Researcher: A site that mixes greasy side chains with charged ones poses a chemical problem: a binder must cover nonpolar surface without stranding charges away from water. Here the site belongs to a putative calmodulin from Entamoeba, possibly one domain of it, and the binder is a 92-residue minibinder.

Target: MSMEIEAPNANTQKIRDCFNFYDRDYDGKIDVKQLGTLIRSLGCAPTEDEVNSYIKEFAIEGETFQIEQFELIMEREQSKPDTREIKLRKAFEVFDQDKDGKIKASDLAHNLTTVGDKMTKEEVEKVFSILGITMESDIDLATFLKLVAL

Starting design: SDSDDDDGGDGRAVRLRLGGLRVKVEIERNIERYARDIERIIREGDLDDPEVLRRIEEIALQWIRFVESMEAPPGPDYDYVRRAYEEVRRRQ

In silico complex, binder last:
Amino acid sequence: MSMEIEAPNANTQKIRDCFNFYDRDYDGKIDVKQLGTLIRSLGCAPTEDEVNSYIKEFAIEGETFQIEQFELIMEREQSKPDTREIKLRKAFEVFDQDKDGKIKASDLAHNLTTVGDKMTKEEVEKVFSILGITMESDIDLATFLKLVAL
Amino acid sequence: SDSDDDDGGDGRAVRLRLGGLRVKVEIERNIERYARDIERIIREGDLDDPEVLRRIEEIALQWIRFVESMEAPPGPDYDYVRRAYEEVRRRQ
Repeated sequence: MSMEIEAPNANTQKIRDCFNFYDRDYDGKIDVKQLGTLIRSLGCAPTEDEVNSYIKEFAIEGETFQIEQFELIMEREQSKPDTREIKLRKAFEVFDQDKDGKIKASDLAHNLTTVGDKMTKEEVEKVFSILGITMESDIDLATFLKLVAL
Repeated sequence: SDSDDDDGGDGRAVRLRLGGLRVKVEIERNIERYARDIERIIREGDLDDPEVLRRIEEIALQWIRFVESMEAPPGPDYDYVRRAYEEVRRRQ
């Protein structure tokens, strides 16, 4: 039966929908600086070194990439062992200094606004409000995973 | 992750782990931009013009499926865009 040839699987369609979501000009091209954002929008957790390696390997020499390059990159990314949960649990342990299974939302917010690729206070407050989290909240591992998941 | 066992890699691991939070903010910002684009097309265009309807449908269709694949419900900008899409379909 030939129906399977005409219907992309759900994963392939999700990759294409992600690309189209970020292709705001409808010209089939996305700024290469957004590659990491797209991959992370699909629930992956590449390092910056991994994103840079994809750019080099798939010959993204200009300022933009196209859907075909993105599909190949996602095939490679999704073939890797999924270490996202291990990395997130380890991050939670760094914040959980008392080892009581909870972290303070204010400590997390402080880190998000001061360390690494910084978020603004407004961005952090927006994300926290989606889950009903205040600066007085204690965050357990399950809530932490929801905060950082898509 | 990298070898942050005896330590030193935690800074990279923290940046990796927190990238998903920034993506949530970027998704909301894109939804806001698309809603404003549709508002502008409706204000400046003629809804009896098939080309105007085609542009609205094109904007809405591409991202509605992506947003609906998310667990968190979108806000009023999503509701606005979805209603605009439904109106365009009704006029066809």

Modeller: Every structure and outcome here reflects a computed view of the interface, not a laboratory measurement.

Researcher: What does R17V do in the binder's first helix?

Modeller: R17 has no contacts to trust, because the starting design cannot be placed reliably. The mutant is predicted to bind far more tightly and becomes the incumbent, the design to build on. V17 nestles against target L112, F144 and V148, a hydrophobic patch that probably suits valine much better than a long, charged arginine.

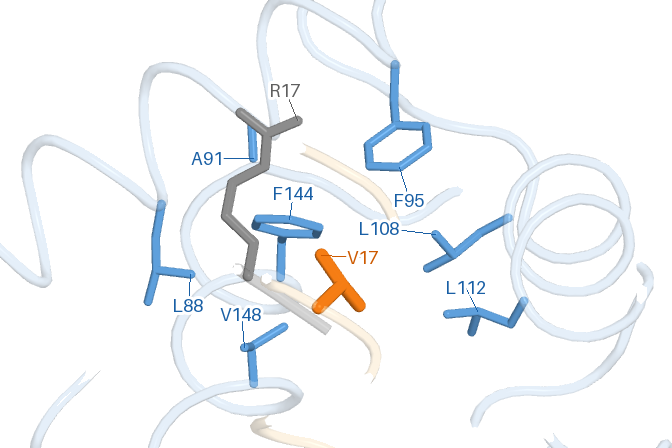
R17V, with the old side chain gray, the new one orange, and target residues including L112, F144 and V148 blue. The close-ups each come from a single predicted structure, whose polar contacts are dashed; the discussion ignores those that don't recur across predictions.

Researcher: And V23Q, further along that helix?

Modeller: V23 rests on target T37, R40, S41 and L150. Predicted binding is about the same, so valine stays. Glutamine keeps T37 and R40 and hydrogen-bonds to S41, perhaps offsetting the lost L150 contact.

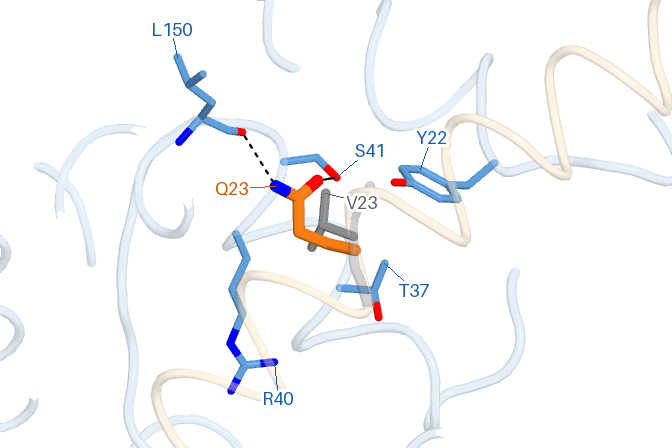
V23Q beside target T37, R40, S41 and L150.

Researcher: What about G19E+K24S, also in the first helix?

Modeller: G19 grazes target R40, while K24 lies against target V127 and L147 and hydrogen-bonds to the A149 backbone. The design is predicted to bind much like the incumbent, which stands. E19 forms a salt bridge with R40 but approaches the target's negative E48, and S24 only brushes target L150. Gains and losses may cancel.

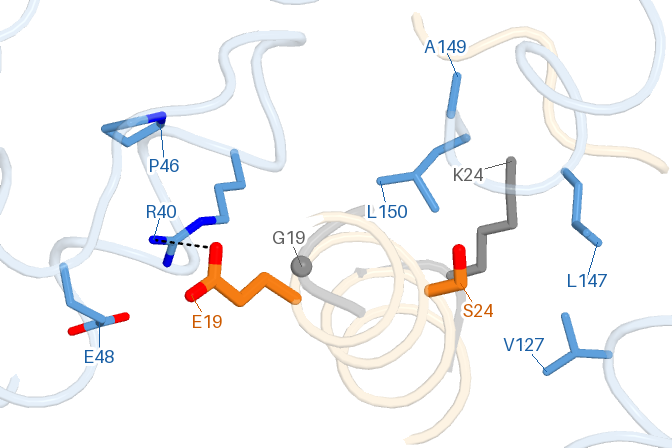
G19E+K24S with target R40, E48, V127, L147, A149 and L150.

Researcher: How does the neighbouring pair L21V+R22H fare?

Modeller: L21 contacts target L112, M119, V127 and L147; R22 meets M119 and hydrogen-bonds to the target backbone at D117 and K118. Modelled binding hardly moves, and neither mutation is kept. Valine reaches the same partners as leucine. Histidine loses the hydrogen bonds, suggesting they are dispensable here.

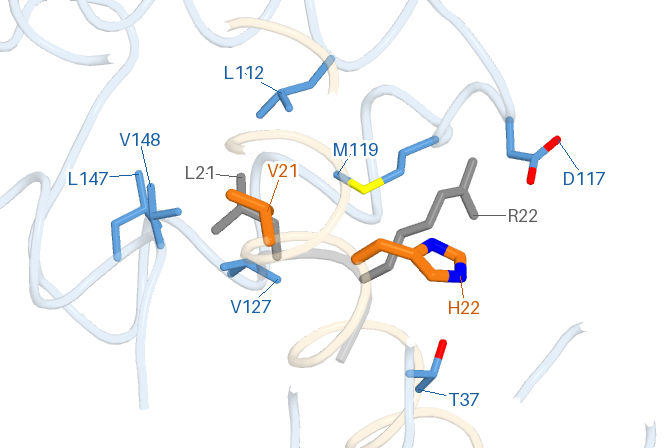
L21V+R22H among target L112, D117, M119, V127 and L147.

Researcher: And K24T by itself?

Modeller: This replaces the lysine touching target V127, L147 and A149. The design is predicted to bind about as tightly, so lysine remains. Threonine just skims target I130 and L150, but binder R22 gains a salt bridge to target D117, which may compensate.

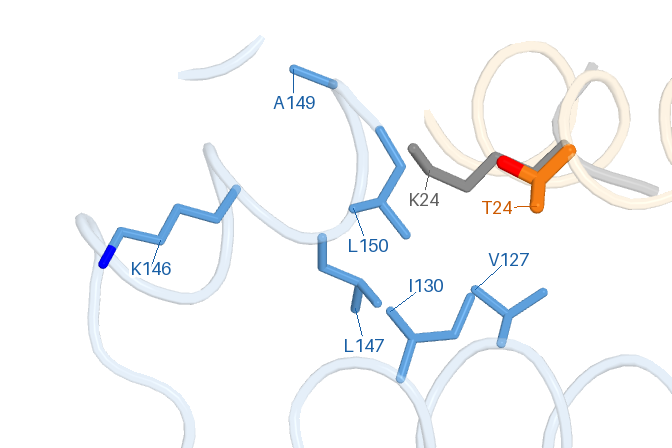
K24T near target V127, I130, L147 and L150.

Researcher: What happens with G9A+F66K?

Modeller: G9, in the first helix, has no consistent partner; F66, in the second, sits against target D17, C18 and F21. This design is predicted to bind more weakly and is dropped. A9 finds no steady contact, K66 retains only F21, and binder V67 loses that same partner. Exchanging an aromatic ring for a charge is the likely cost, though the mutations are not separated.

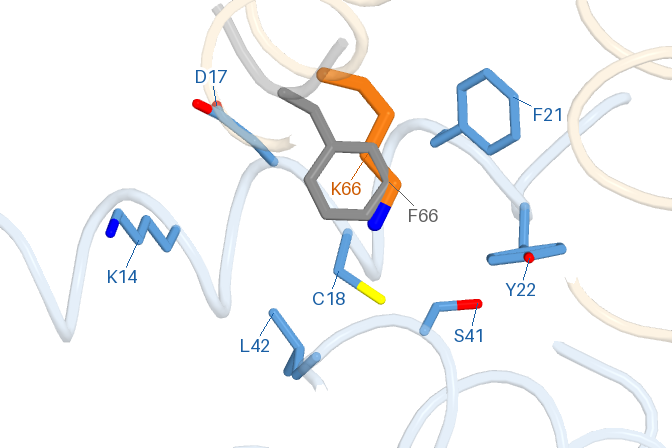
F66K facing target D17, C18 and F21.

Researcher: What about R15A, in the first helix?

Modeller: R15 only just reaches target E48. Expected binding is essentially unchanged, as is the incumbent. Alanine makes no lasting contact, so the arginine probably contributes little in this design.

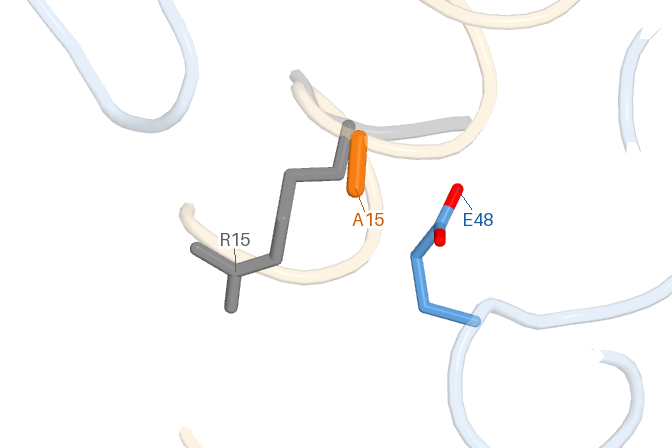
R15A beside target E48.

Researcher: And G19N?

Modeller: The glycine has only its glancing contact with target R40. Predicted binding stays level, and the mutation is left behind. Asparagine leans on R40, while binder V17 loses target L112. The position seems to accept a side chain without needing one.

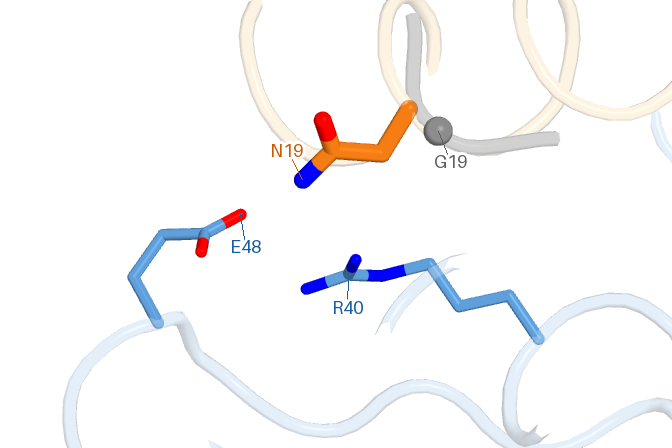
G19N with target R40 and E48.

Researcher: How about N30Q, later in the first helix?

Modeller: N30 touches target F21 and R24, hydrogen-bonding to the latter. The design is predicted to bind neither more tightly nor more weakly, so asparagine stays. Glutamine keeps both partners without that bond; contacts gained elsewhere may balance the loss.

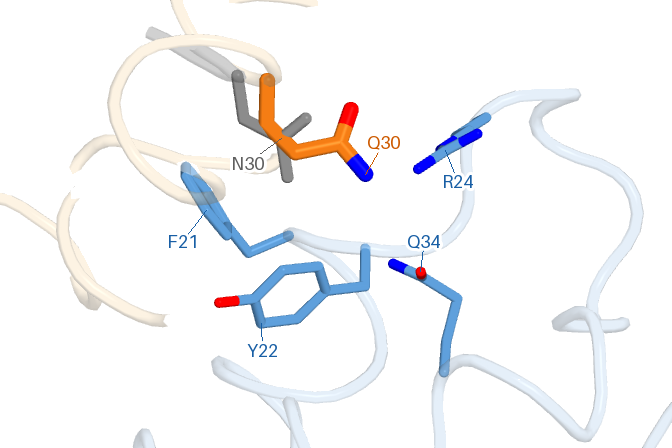
N30Q near target F21, Y22 and R24.

Researcher: What does G20L do?

Modeller: G20, in the first helix, scarcely meets target R40 and V148. With leucine the design is predicted to bind more tightly, and it becomes the incumbent. L20 fits against target R40, A45 and V148, plausibly filling empty space, and leucine also favors a helix more than glycine does. Neighbours adjust: binder L16 gains target A45, while binder V17 loses target L112 and V148.

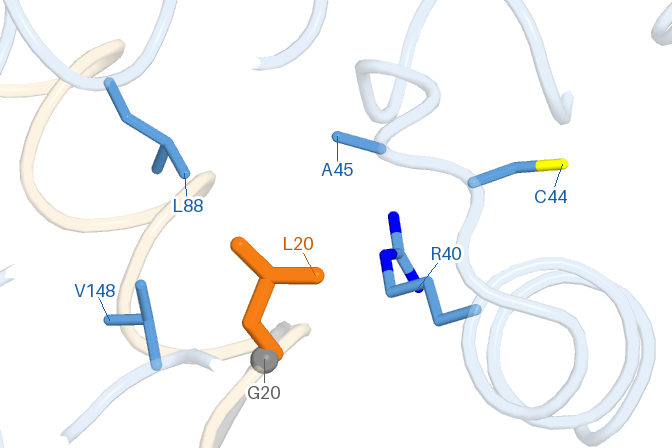
G20L among target R40, A45, L88 and V148.

Researcher: And W63V, in the second helix?

Modeller: W63 lies against target F21. The mutant is predicted to bind more tightly and is carried forward. Valine hardly reaches F21, but binder N30 gains a hydrogen bond to that residue's backbone. Removing bulk may let the helices settle differently, though other contacts disappear and the explanation is uncertain.

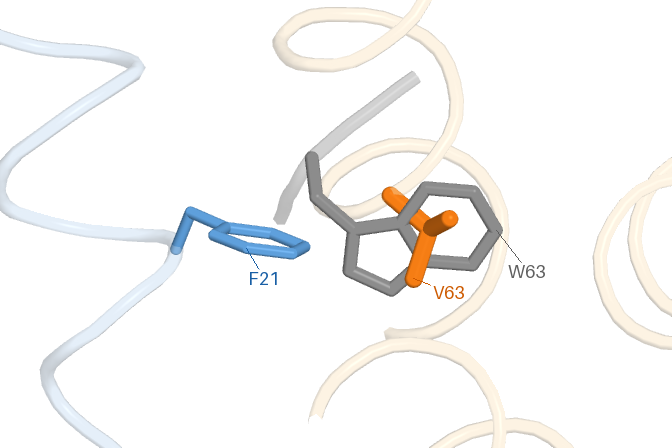
W63V beside target F21.

Researcher: What comes of I59R+A72L?

Modeller: I59, in the second helix, brushes target Y26, and A72, in a loop, has no regular partner. Together the mutations give a new incumbent, predicted to bind more tightly. R59 lies against Y26, L72 reaches target L150, and binder E58 and R65 gain target Y26 and D17 respectively. Arginine suits aromatic neighbours and leucine suits aliphatic ones, so either or both could be responsible.

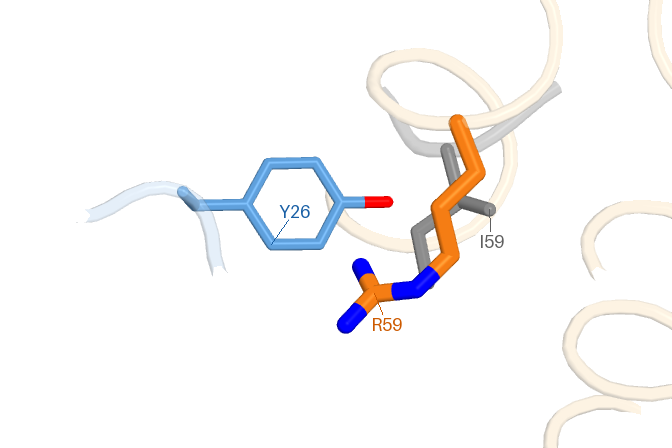
I59R beside target Y26.

Researcher: How does Y34Q fare, in the first helix?

Modeller: Y34 contacts target F21 and R24 and hydrogen-bonds to the F21 backbone. There is no real change in predicted binding, so tyrosine is retained. Glutamine hydrogen-bonds to target Y26 instead, apparently an even trade.

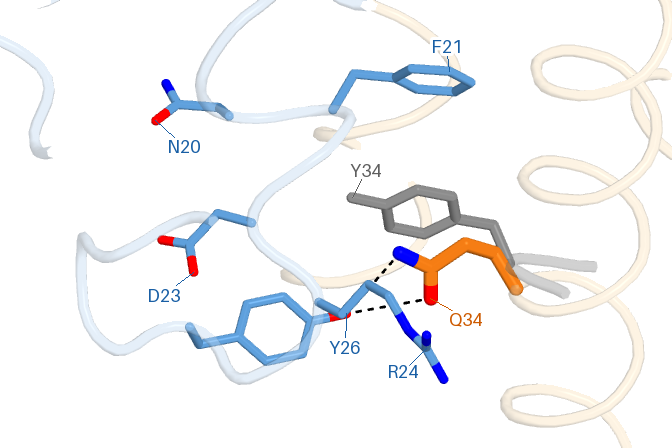
Y34Q with target F21, R24 and Y26.

Researcher: And L16F, earlier in that helix?

Modeller: L16 rests on target A45 and K87. The design is predicted to bind comparably, and the incumbent holds. Phenylalanine adds target T47 and L88; the contacts do not explain why that brings no benefit.

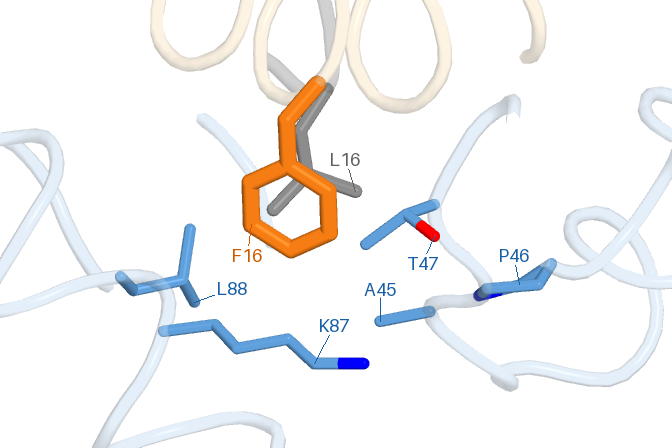
L16F near target A45, T47, K87 and L88.

Researcher: What about K24P+I27P?

Modeller: K24 now touches target I130 and L131 and hydrogen-bonds to the backbone of L147 and A149, while binder I27 meets target F21. The double mutant is predicted to bind more weakly and is set aside. Both prolines make only faint contact, and binder V23 loses target T37 and S41. Since serine and threonine are tolerated at position 24 in earlier designs, the likelier cause is distortion of the first helix by proline, which lacks a backbone amide hydrogen. Neither mutation can be blamed alone.

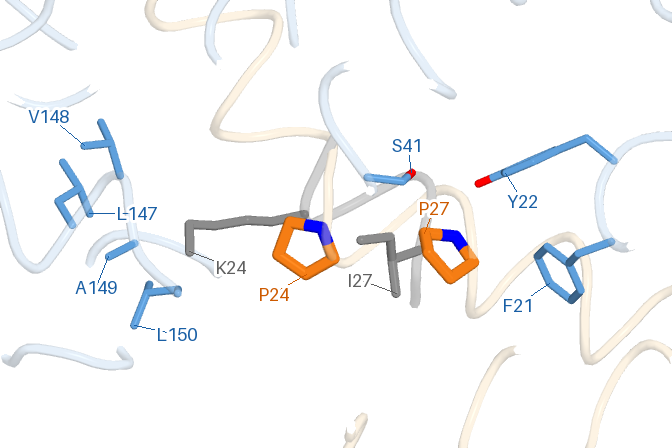
K24P+I27P with target F21, Y22, L147, A149 and L150.

Researcher: And R22M+I31Y, in the same helix?

Modeller: R22 now forms salt bridges with target D117 and E123, alongside its backbone hydrogen bonds and M119 contact; I31 touches target F21. Computed binding is much the same, and neither mutation is adopted. Methionine lies against M119 and E123, and tyrosine keeps F21. As with histidine, the arginine's polar bonds appear replaceable, although the accompanying mutation could mask a loss.

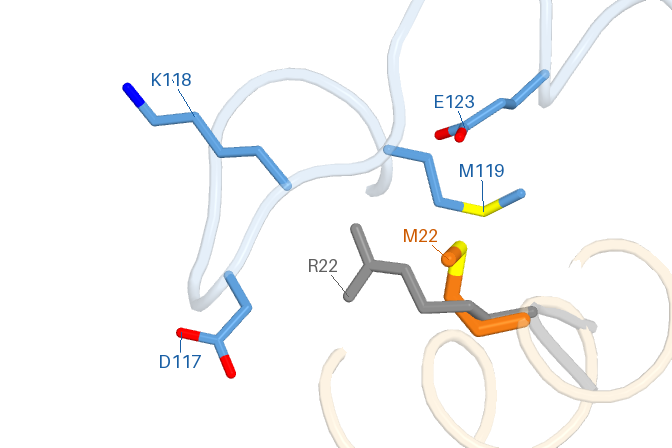
R22M among target D117, K118, M119 and E123.

Researcher: Which design comes out best overall?

Modeller: The one carrying R17V+G20L+I59R+W63V+A72L. It is predicted to bind far more tightly than the start, with a confidently modelled interface.

Its sequence: SDSDDDDGGDGRAVRLVLGLLRVKVEIERNIERYARDIERIIREGDLDDPEVLRRIEERALQVIRFVESMELPPGPDYDYVRRAYEEVRRRQ

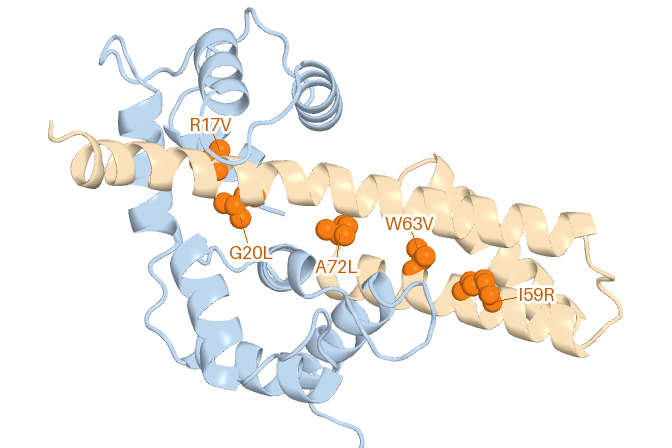
The whole final complex, with the target pale blue, the binder pale orange, and side chains that differ from the start as orange spheres.

Researcher: So what does this target want from a binder?

Modeller: The predictions favor a nonpolar face on the first helix. Position 17 shows the largest effect, preferring valine to arginine and ending up against target F95 and F144. Leucine at 20 spans target R40, A45 and V148, and an aliphatic residue at 21 meets target L112 and V127.

On the second helix, they favor keeping phenylalanine at 66 against target C18 and F21, with valine rather than tryptophan at 63. Arginine at 59 and leucine at loop position 72, reaching target Y26 and L150, are supported only as a pair.

Binder positions 15, 16, 19, 22, 23, 24, 30, 31 and 34 accept at least one alternative with little predicted change, so an added contact or salt bridge is no guarantee of progress. What to avoid is arginine at 17 and, on the evidence of paired mutations, lysine at 66 and prolines within the first helix.